Mutations in an antibody Fv modelled against a bacterial DUF1801 domain-containing protein

Target sequence: METFLVKLSEEEKDIINTMRKIILETDLKVKERVGDIMSSKNCFLYEEDGVFKYGLAKTKNHFTFHSMVMYANPPVHKFIVENSKSLKIQKGCINFNTSNEFPLELFKEFLTISAKTDFTPVINHYKTKK

Starting Fv sequence: VH: EVQLVESGGGLVQPGGSLRLSCAASGFTSSSIFVHWVRQAPGKGLEWVASINPVSGTTYYADSVKGRFTISADTSKNTAYLQMNSLRAEDTAVYYCARPHPFDSGDSFEYWGQGTLVTVSS VL: DIQMTQSPSSLSASVGDRVTITCRASQSIDDDLAWYQQKPGKAPKLLIYSADNLASGVPSRFSGSRSGTDFTLTISSLQPEDFATYYCQQGYVGSPLTFGQGTKVEIK

Predicted complex (target, then binder):
Amino acid sequence: METFLVKLSEEEKDIINTMRKIILETDLKVKERVGDIMSSKNCFLYEEDGVFKYGLAKTKNHFTFHSMVMYANPPVHKFIVENSKSLKIQKGCINFNTSNEFPLELFKEFLTISAKTDFTPVINHYKTKK
Amino acid sequence: EVQLVESGGGLVQPGGSLRLSCAASGFTSSSIFVHWVRQAPGKGLEWVASINPVSGTTYYADSVKGRFTISADTSKNTAYLQMNSLRAEDTAVYYCARPHPFDSGDSFEYWGQGTLVTVSS
Amino acid sequence: DIQMTQSPSSLSASVGDRVTITCRASQSIDDDLAWYQQKPGKAPKLLIYSADNLASGVPSRFSGSRSGTDFTLTISSLQPEDFATYYCQQGYVGSPLTFGQGTKVEIK
Repeated sequence: METFLVKLSEEEKDIINTMRKIILETDLKVKERVGDIMSSKNCFLYEEDGVFKYGLAKTKNHFTFHSMVMYANPPVHKFIVENSKSLKIQKGCINFNTSNEFPLELFKEFLTISAKTDFTPVINHYKTKK
Repeated sequence: EVQLVESGGGLVQPGGSLRLSCAASGFTSSSIFVHWVRQAPGKGLEWVASINPVSGTTYYADSVKGRFTISADTSKNTAYLQMNSLRAEDTAVYYCARPHPFDSGDSFEYWGQGTLVTVSS
Repeated sequence: DIQMTQSPSSLSASVGDRVTITCRASQSIDDDLAWYQQKPGKAPKLLIYSADNLASGVPSRFSGSRSGTDFTLTISSLQPEDFATYYCQQGYVGSPLTFGQGTKVEIK
């Protein structure tokens, strides 16, 4: 299955594969699949009970970590904003690259908090009306 | 096919009230936030209000605080804008808008067709 | 509040011209800027999100760029269907959303 990894340097692949490992080891409820995120093709998507929870994407100039947990839960968003020195943080995504990496210890901590956050309200939002 | 349909616009006297609805359909993964944006005749776009229906958090432009209330009924995939104490300057086409569910910013991928509100004696 | 100063207010151009529209934010908004196209009687259409990413289905003649708080929409070769009004919009976290005042692109 083709992913955006095929277009990356070895350094970039190592960063992304390390983050993929951290996600899967930290949040045992998600399953990884390949899919598109907006105009970004062949991304890594992480779903809980078939509902999008996290994503790793390549954009033109950087990588993006997407989080529905952060997007739906203001306290989770506040945590990452307050504990980041230099990451570019939007409502539901965090942008990084090789010159401004996502610190891996912070990423592990963020994923730990995210996995402990009840995702059921988001799941219900998408499933009860479909 | 994703669709947003506004309704509830019309002619109303100053001081009156209207309730706008925004019904969503065709989403395979619906975005969480719902926004209202208005455009006065011949003028630019102005954000009005937003809601995160999962957290219940609401946001309002200063021009409408205390007069407008945004709400959502997730069971109906519908958002509402209750407009009270209407003024002539509230005359506009009112759009509902939603970001793509994977887009973490406030970039509006989906827009309804708009519903006209005219506040006039 | 974050003000978006959009320029020019209007411009006249011919098919095939390179067109550049700018927005300046009154403070840092990172990459949280979108560009929209609006034709009379229609809802706005998203062209660019996060400063420089093309929205789905948008022709490659459209591009966005950022330098600090200055943002630029470029149409590399104007087409007849591109005559419209263009808006920038910031979505910076923790601030009310704001739009630029718009730029009307007219046929010369």

The site on this DUF1801 domain-containing protein spanned helices bearing Tyr71, Ala72, His125 and Tyr126, strands bearing Phe52 and His66, and loops bearing Met38, Ser39, Gln90 and Lys91. Numbering is sequential along each chain and follows no antibody scheme. Antibody residues are labelled heavy or light, and all others belong to the target. Every structure and effect on binding was a computed estimate, and none was measured. Each mutant was compared with its parent, the best design up to that point.

Heavy p.Pro53Leu, in CDR-H2, was predicted to be very helpful and became the parent. The proline had only grazed His125, whereas the leucine packed against it. The backbones of heavy Ser30 and Ser31 gained hydrogen bonds to His125, and a backbone bond to Tyr126 passed from heavy Ser30 to heavy Pro101. The longer hydrophobic side chain probably seated the heavy chain better against this helix.

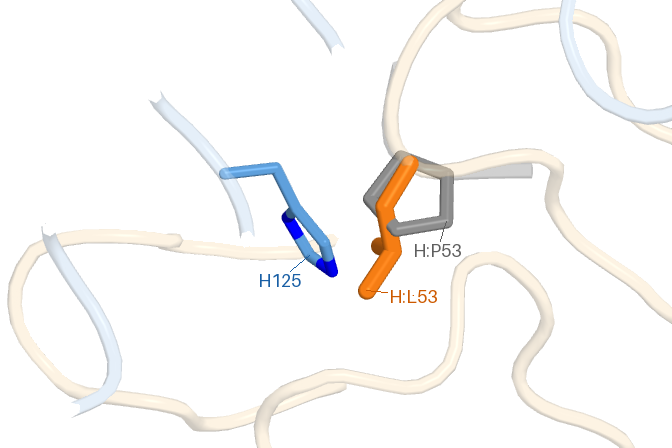
Heavy p.Pro53Leu beside His125, with the old side chain in gray, the new one in orange and target residues in blue. Dashes in these pictures mark polar contacts in a single prediction; the text counts only contacts that most of the models share.

Light p.Asp31Tyr, in CDR-L1, was predicted to be harmless but no improvement, and the parent was retained. The aspartate had lain loosely near His62, Gln90 and Asn95. The tyrosine packed on His62, but light Ser50 lost a hydrogen bond to Gln90, perhaps offsetting the gain.

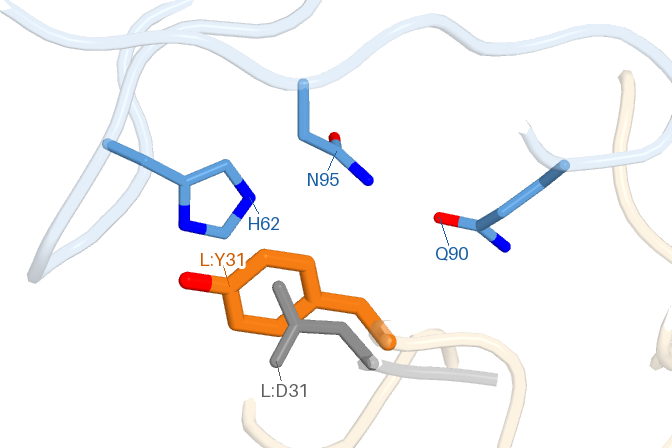
Light p.Asp31Tyr with His62, Gln90 and Asn95.

For heavy p.Leu53Pro with heavy p.Ser104Ala in CDR-H3, the prediction was severe harm, and both were discarded. The proline gave up the packing on His125. The alanine kept a backbone bond to Gly92 and met Cys93, but lost the serine's hydrogen bond to His66 and its packing on Tyr71. The whole pose shifted. Since reversing the earlier leucine gain could have explained the decline by itself, the cost of the alanine remained unknown.

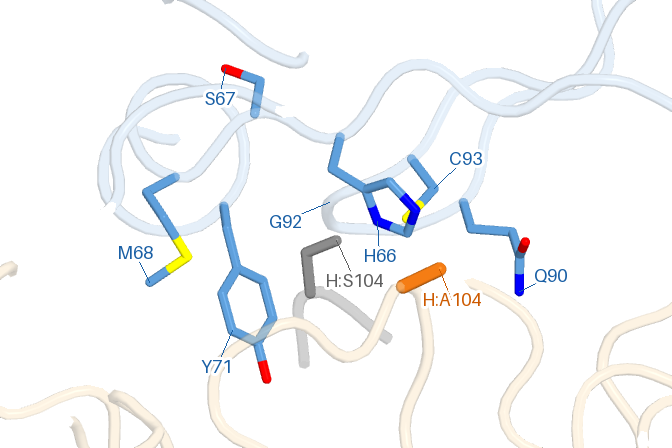
Heavy p.Ser104Ala with His66, Tyr71, Gly92 and Cys93.

Light p.Asp52Ala, in CDR-L2, was predicted to be neutral and was not adopted. The aspartate's hydrogen bond to Asn61 disappeared, and the alanine made no lasting contact. That bond apparently contributed little, as is common for polar contacts that compete with water.

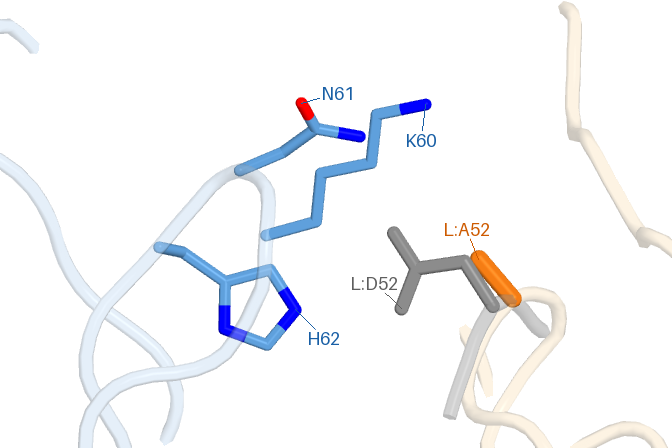
Light p.Asp52Ala with Lys60, Asn61 and His62.

Together, heavy p.Pro101Val and heavy p.Gly105Asn in CDR-H3 were predicted to be helpful, and this mutant became the parent. The valine packed on Tyr126, where the proline had made a backbone hydrogen bond. The asparagine gave up the glycine's backbone bond to Tyr71 and only brushed Gln90. CDR-H1 also resettled, losing its backbone bonds to His125 while heavy Phe27 packed there and heavy Ser31 bonded to Tyr71. Better packing along the His125 helix was a plausible explanation, but neither mutation was tested alone.

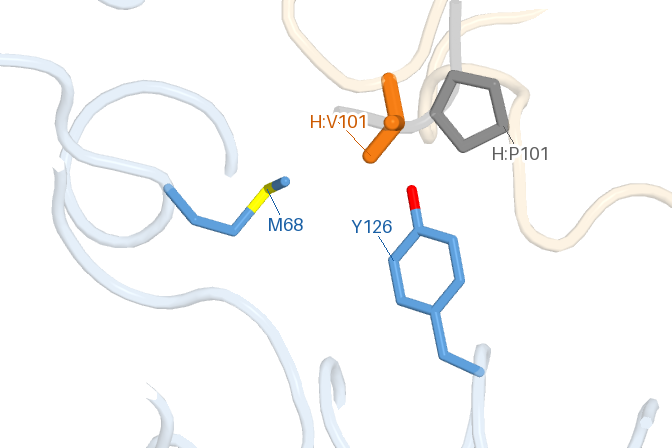
Heavy p.Pro101Val with Met68 and Tyr126.

Heavy p.Val54Tyr, in CDR-H2, was predicted to be very harmful and was rejected. The valine had rested on Ala72 and Val122. The tyrosine kept those contacts, reached Pro121, and hydrogen bonded to Asn73 and the Asp118 backbone. However, heavy Ser104 lost its backbone bond to Lys91, and light Val93 left Gln90. The large ring may have gained local contacts by disturbing the fit elsewhere.

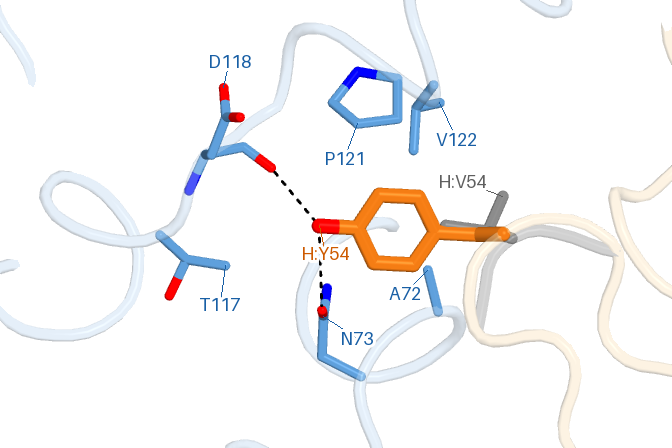
Heavy p.Val54Tyr with Ala72, Asn73, Asp118, Pro121 and Val122.

Combining heavy p.Asn52Arg in CDR-H2 with light p.Asp31Asn was predicted to do great harm, so the parent stood. The arginine lay against Ala72 and Pro74 without the asparagine's hydrogen bond to the Ala72 backbone, and heavy Val54 came off Ala72. Light residue 31 barely reached the target in either form. Crowding by the long arginine therefore seemed the likelier cause, although it was not isolated.

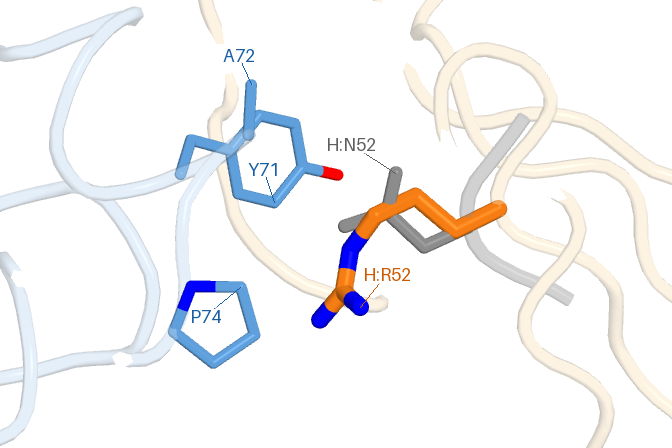
Heavy p.Asn52Arg with Tyr71, Ala72 and Pro74.

Heavy p.Ser55Ala in CDR-H2, paired with heavy p.Ser104Phe, was predicted to be helpful, and both were carried forward. The alanine loosened the serine's contact with Pro74. Heavy Ser104 had lain on Gly92 and Cys93 with a backbone bond to Lys91, whereas the phenylalanine bonded through its backbone to Gly92 and packed among Phe52, His66, Met68 and Tyr71. Heavy Asn105 gained a hydrogen bond to Gln90 as light Asp32 lost one. An aromatic ring would suit this largely aromatic and hydrophobic pocket, though the pairing left the credit uncertain.

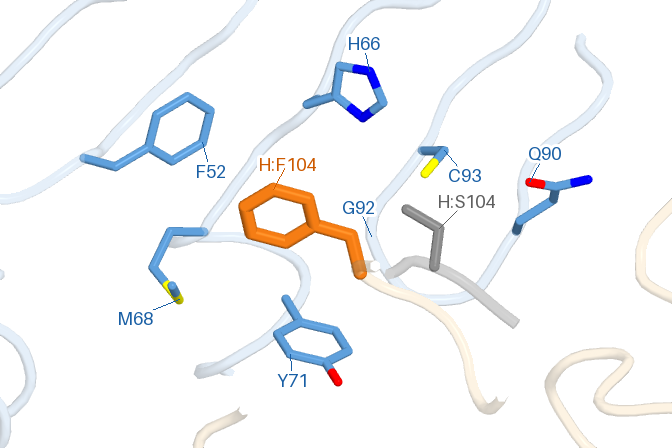
Heavy p.Ser104Phe with Phe52, His66, Met68, Tyr71 and Gly92.

The CDR-H1 pair heavy p.Ser31Asp and heavy p.Phe33His was predicted to be harmful and was dropped. Both residues kept their predecessors' contacts around Tyr71, and the histidine still packed on Lys91 while adding a hydrogen bond to Tyr71. Those contacts did not explain the decline. A possible cause lay farther along the loop, where heavy Phe27 and Thr28 lost their packing on His125 and Tyr126.

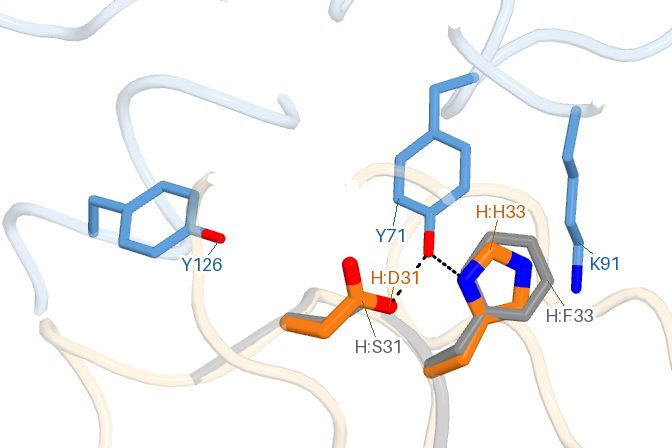
Heavy p.Ser31Asp and heavy p.Phe33His with Tyr71, Lys91 and Tyr126.

Heavy p.Phe33Lys with heavy p.Phe104Pro gave a prediction of severe harm, and neither was kept. The lysine stayed on Tyr71 but left Lys91, whose positive charge it shared. The proline made backbone bonds to Lys91 and Gly92 and touched Cys93, but vacated the aromatic pocket. Heavy Thr28 and Val101 also parted from Tyr126. The loss of either ring could have contributed.

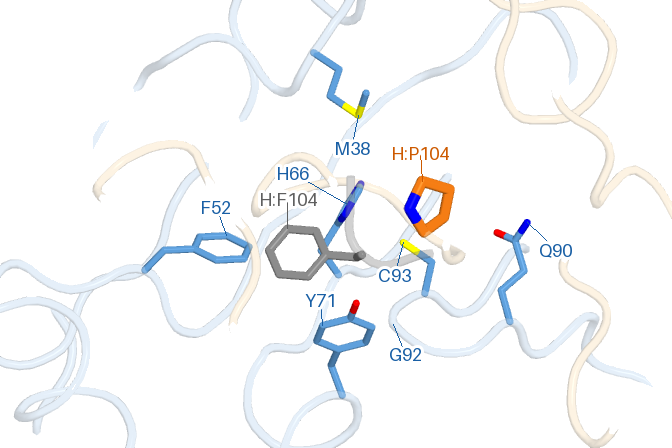
Heavy p.Phe104Pro with Phe52, His66, Tyr71, Gly92 and Cys93.

Heavy p.Phe33Asp together with heavy p.Asp106Glu in CDR-H3 was predicted to be harmful, leaving the parent in place. The new aspartate hydrogen bonded to Tyr71 and formed a salt bridge with Lys91, and the glutamate preserved the existing salt bridge to that lysine. Both positions, however, stopped packing on Lys91. Charge pairing apparently could not replace close contact with the lysine's hydrocarbon stem.

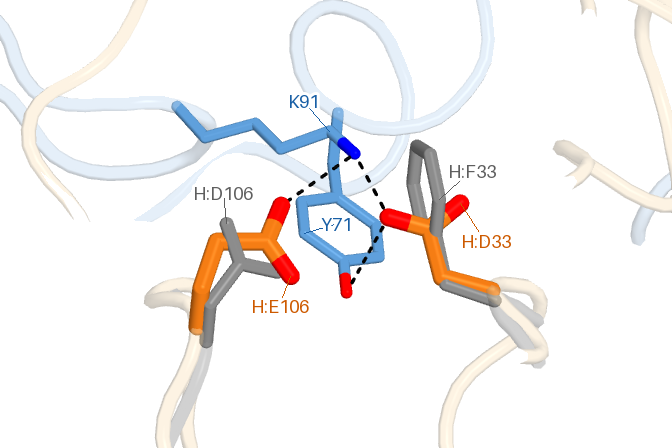
Heavy p.Phe33Asp and heavy p.Asp106Glu with Tyr71 and Lys91.

Heavy p.Ile32Pro in CDR-H1 and heavy p.Phe102Leu in CDR-H3 were jointly predicted to be harmless, without a gain, and were not adopted. The proline stayed on Tyr71 and exchanged Ala72 and Tyr126 for Met68. The leucine held Ile37 and Phe52 but lost Met38. Both positions remained nonpolar and packed, which may explain the tolerance.

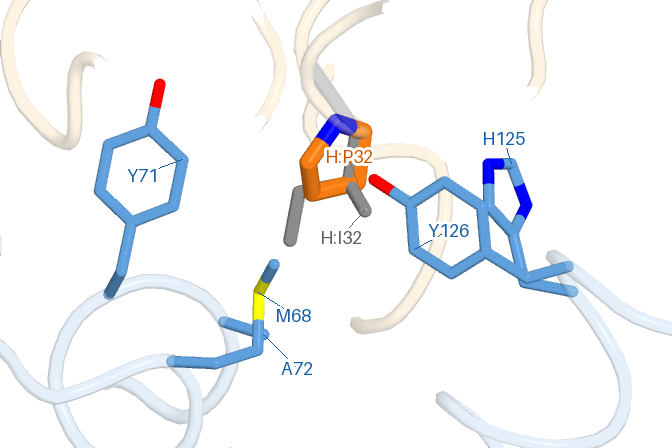
Heavy p.Ile32Pro with Met68, Tyr71, Ala72 and Tyr126.

The mutant carrying heavy p.Phe33Leu and heavy p.Asn105Ser was discarded, as the pair was predicted to be very harmful. The leucine still packed on Tyr71 and Lys91. In the parent, heavy Asn105 had hydrogen bonded to Tyr71, Gln90 and the Lys91 backbone, whereas the shorter serine merely skimmed Tyr71. Light Asp31 also lost its bonds to His62 and Gln90. The broken polar network was the more visible cause, but a cost from the missing ring could not be excluded.

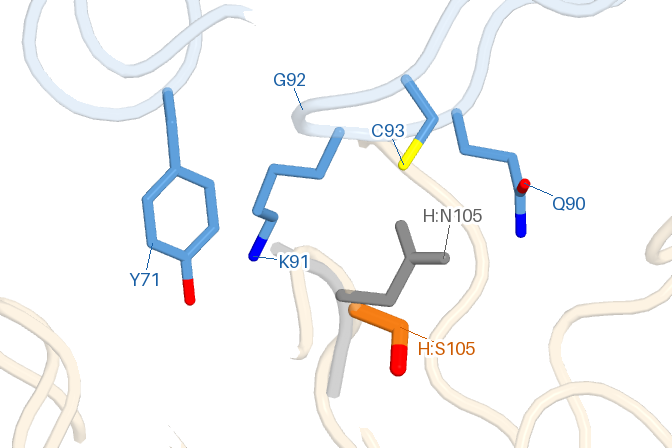
Heavy p.Asn105Ser with Tyr71, Gln90 and Lys91.

Harm was predicted for heavy p.Phe104Ile combined with the framework mutation light p.Tyr49Gln, and the parent was kept. The isoleucine retained His66, Tyr71 and Gly92 and added Ser67 and Cys93, but did not reach Phe52 or Met68. The glutamine stayed on Met38 without the tyrosine's hydrogen bonds to Ser39. Either incomplete filling of the pocket or the lost bonds might have been responsible.

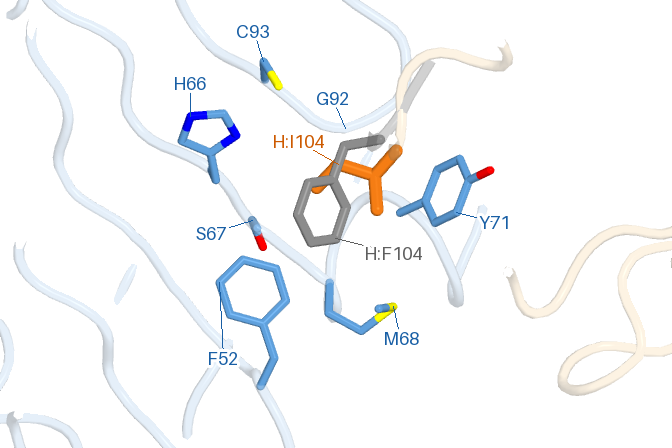
Heavy p.Phe104Ile with Phe52, His66, Met68, Tyr71 and Cys93.

Light p.Val93Ile, in CDR-L3, was predicted to make no appreciable difference and was not retained. The valine had packed on His77, Gln90 and Lys91, and the isoleucine kept only His77, suggesting that the lost contacts mattered little.

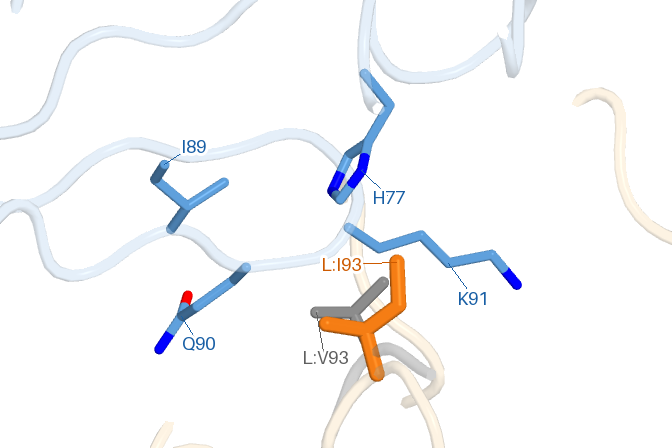
Light p.Val93Ile with His77, Gln90 and Lys91.

The best design overall carried heavy p.Pro53Leu, p.Ser55Ala, p.Pro101Val, p.Ser104Phe and p.Gly105Asn, with the light chain unchanged. It was predicted to be a large improvement on the start, and its interface was modelled with confidence.

Final Fv sequence: VH: EVQLVESGGGLVQPGGSLRLSCAASGFTSSSIFVHWVRQAPGKGLEWVASINLVAGTTYYADSVKGRFTISADTSKNTAYLQMNSLRAEDTAVYYCARPHVFDFNDSFEYWGQGTLVTVSS VL: DIQMTQSPSSLSASVGDRVTITCRASQSIDDDLAWYQQKPGKAPKLLIYSADNLASGVPSRFSGSRSGTDFTLTISSLQPEDFATYYCQQGYVGSPLTFGQGTKVEIK

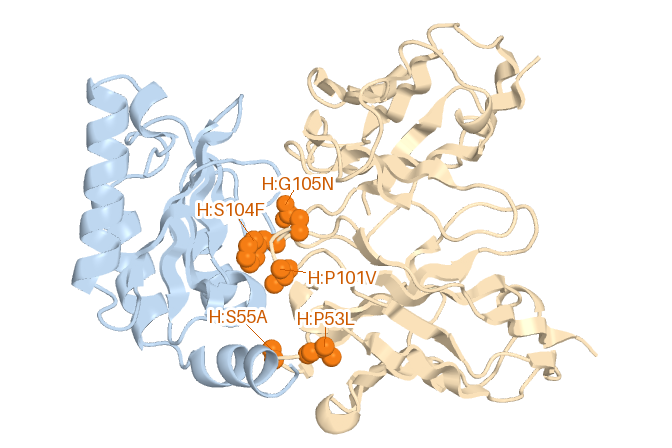
The final complex, with the target in pale blue, the Fv in pale orange and the side chains that differ from the start as orange spheres.

Overall, the predictions favored hydrophobic packing on the His125 and Tyr126 helix, from leucine at heavy 53 and probably valine at heavy 101. Only the leucine's benefit was isolated. With support from paired mutations, they also favored phenylalanine at heavy 104 in the pocket of Phe52, His66, Met68 and Tyr71, and phenylalanine at heavy 33 against Tyr71 and Lys91. The preferred polar contacts came from heavy Asn52 to the Ala72 backbone, heavy Asn105 to the Gln90 loop, heavy Asp106 to Lys91 and light Tyr49 to Ser39. Light 31, 52 and 93 tolerated the single mutations tried, and heavy 32 and 102 accepted other nonpolar residues together. The predictions argued against proline at heavy 53, bulky residues near Ala72 at heavy 54 and probably heavy 52, and trading close packing for extra hydrogen bonds or salt bridges.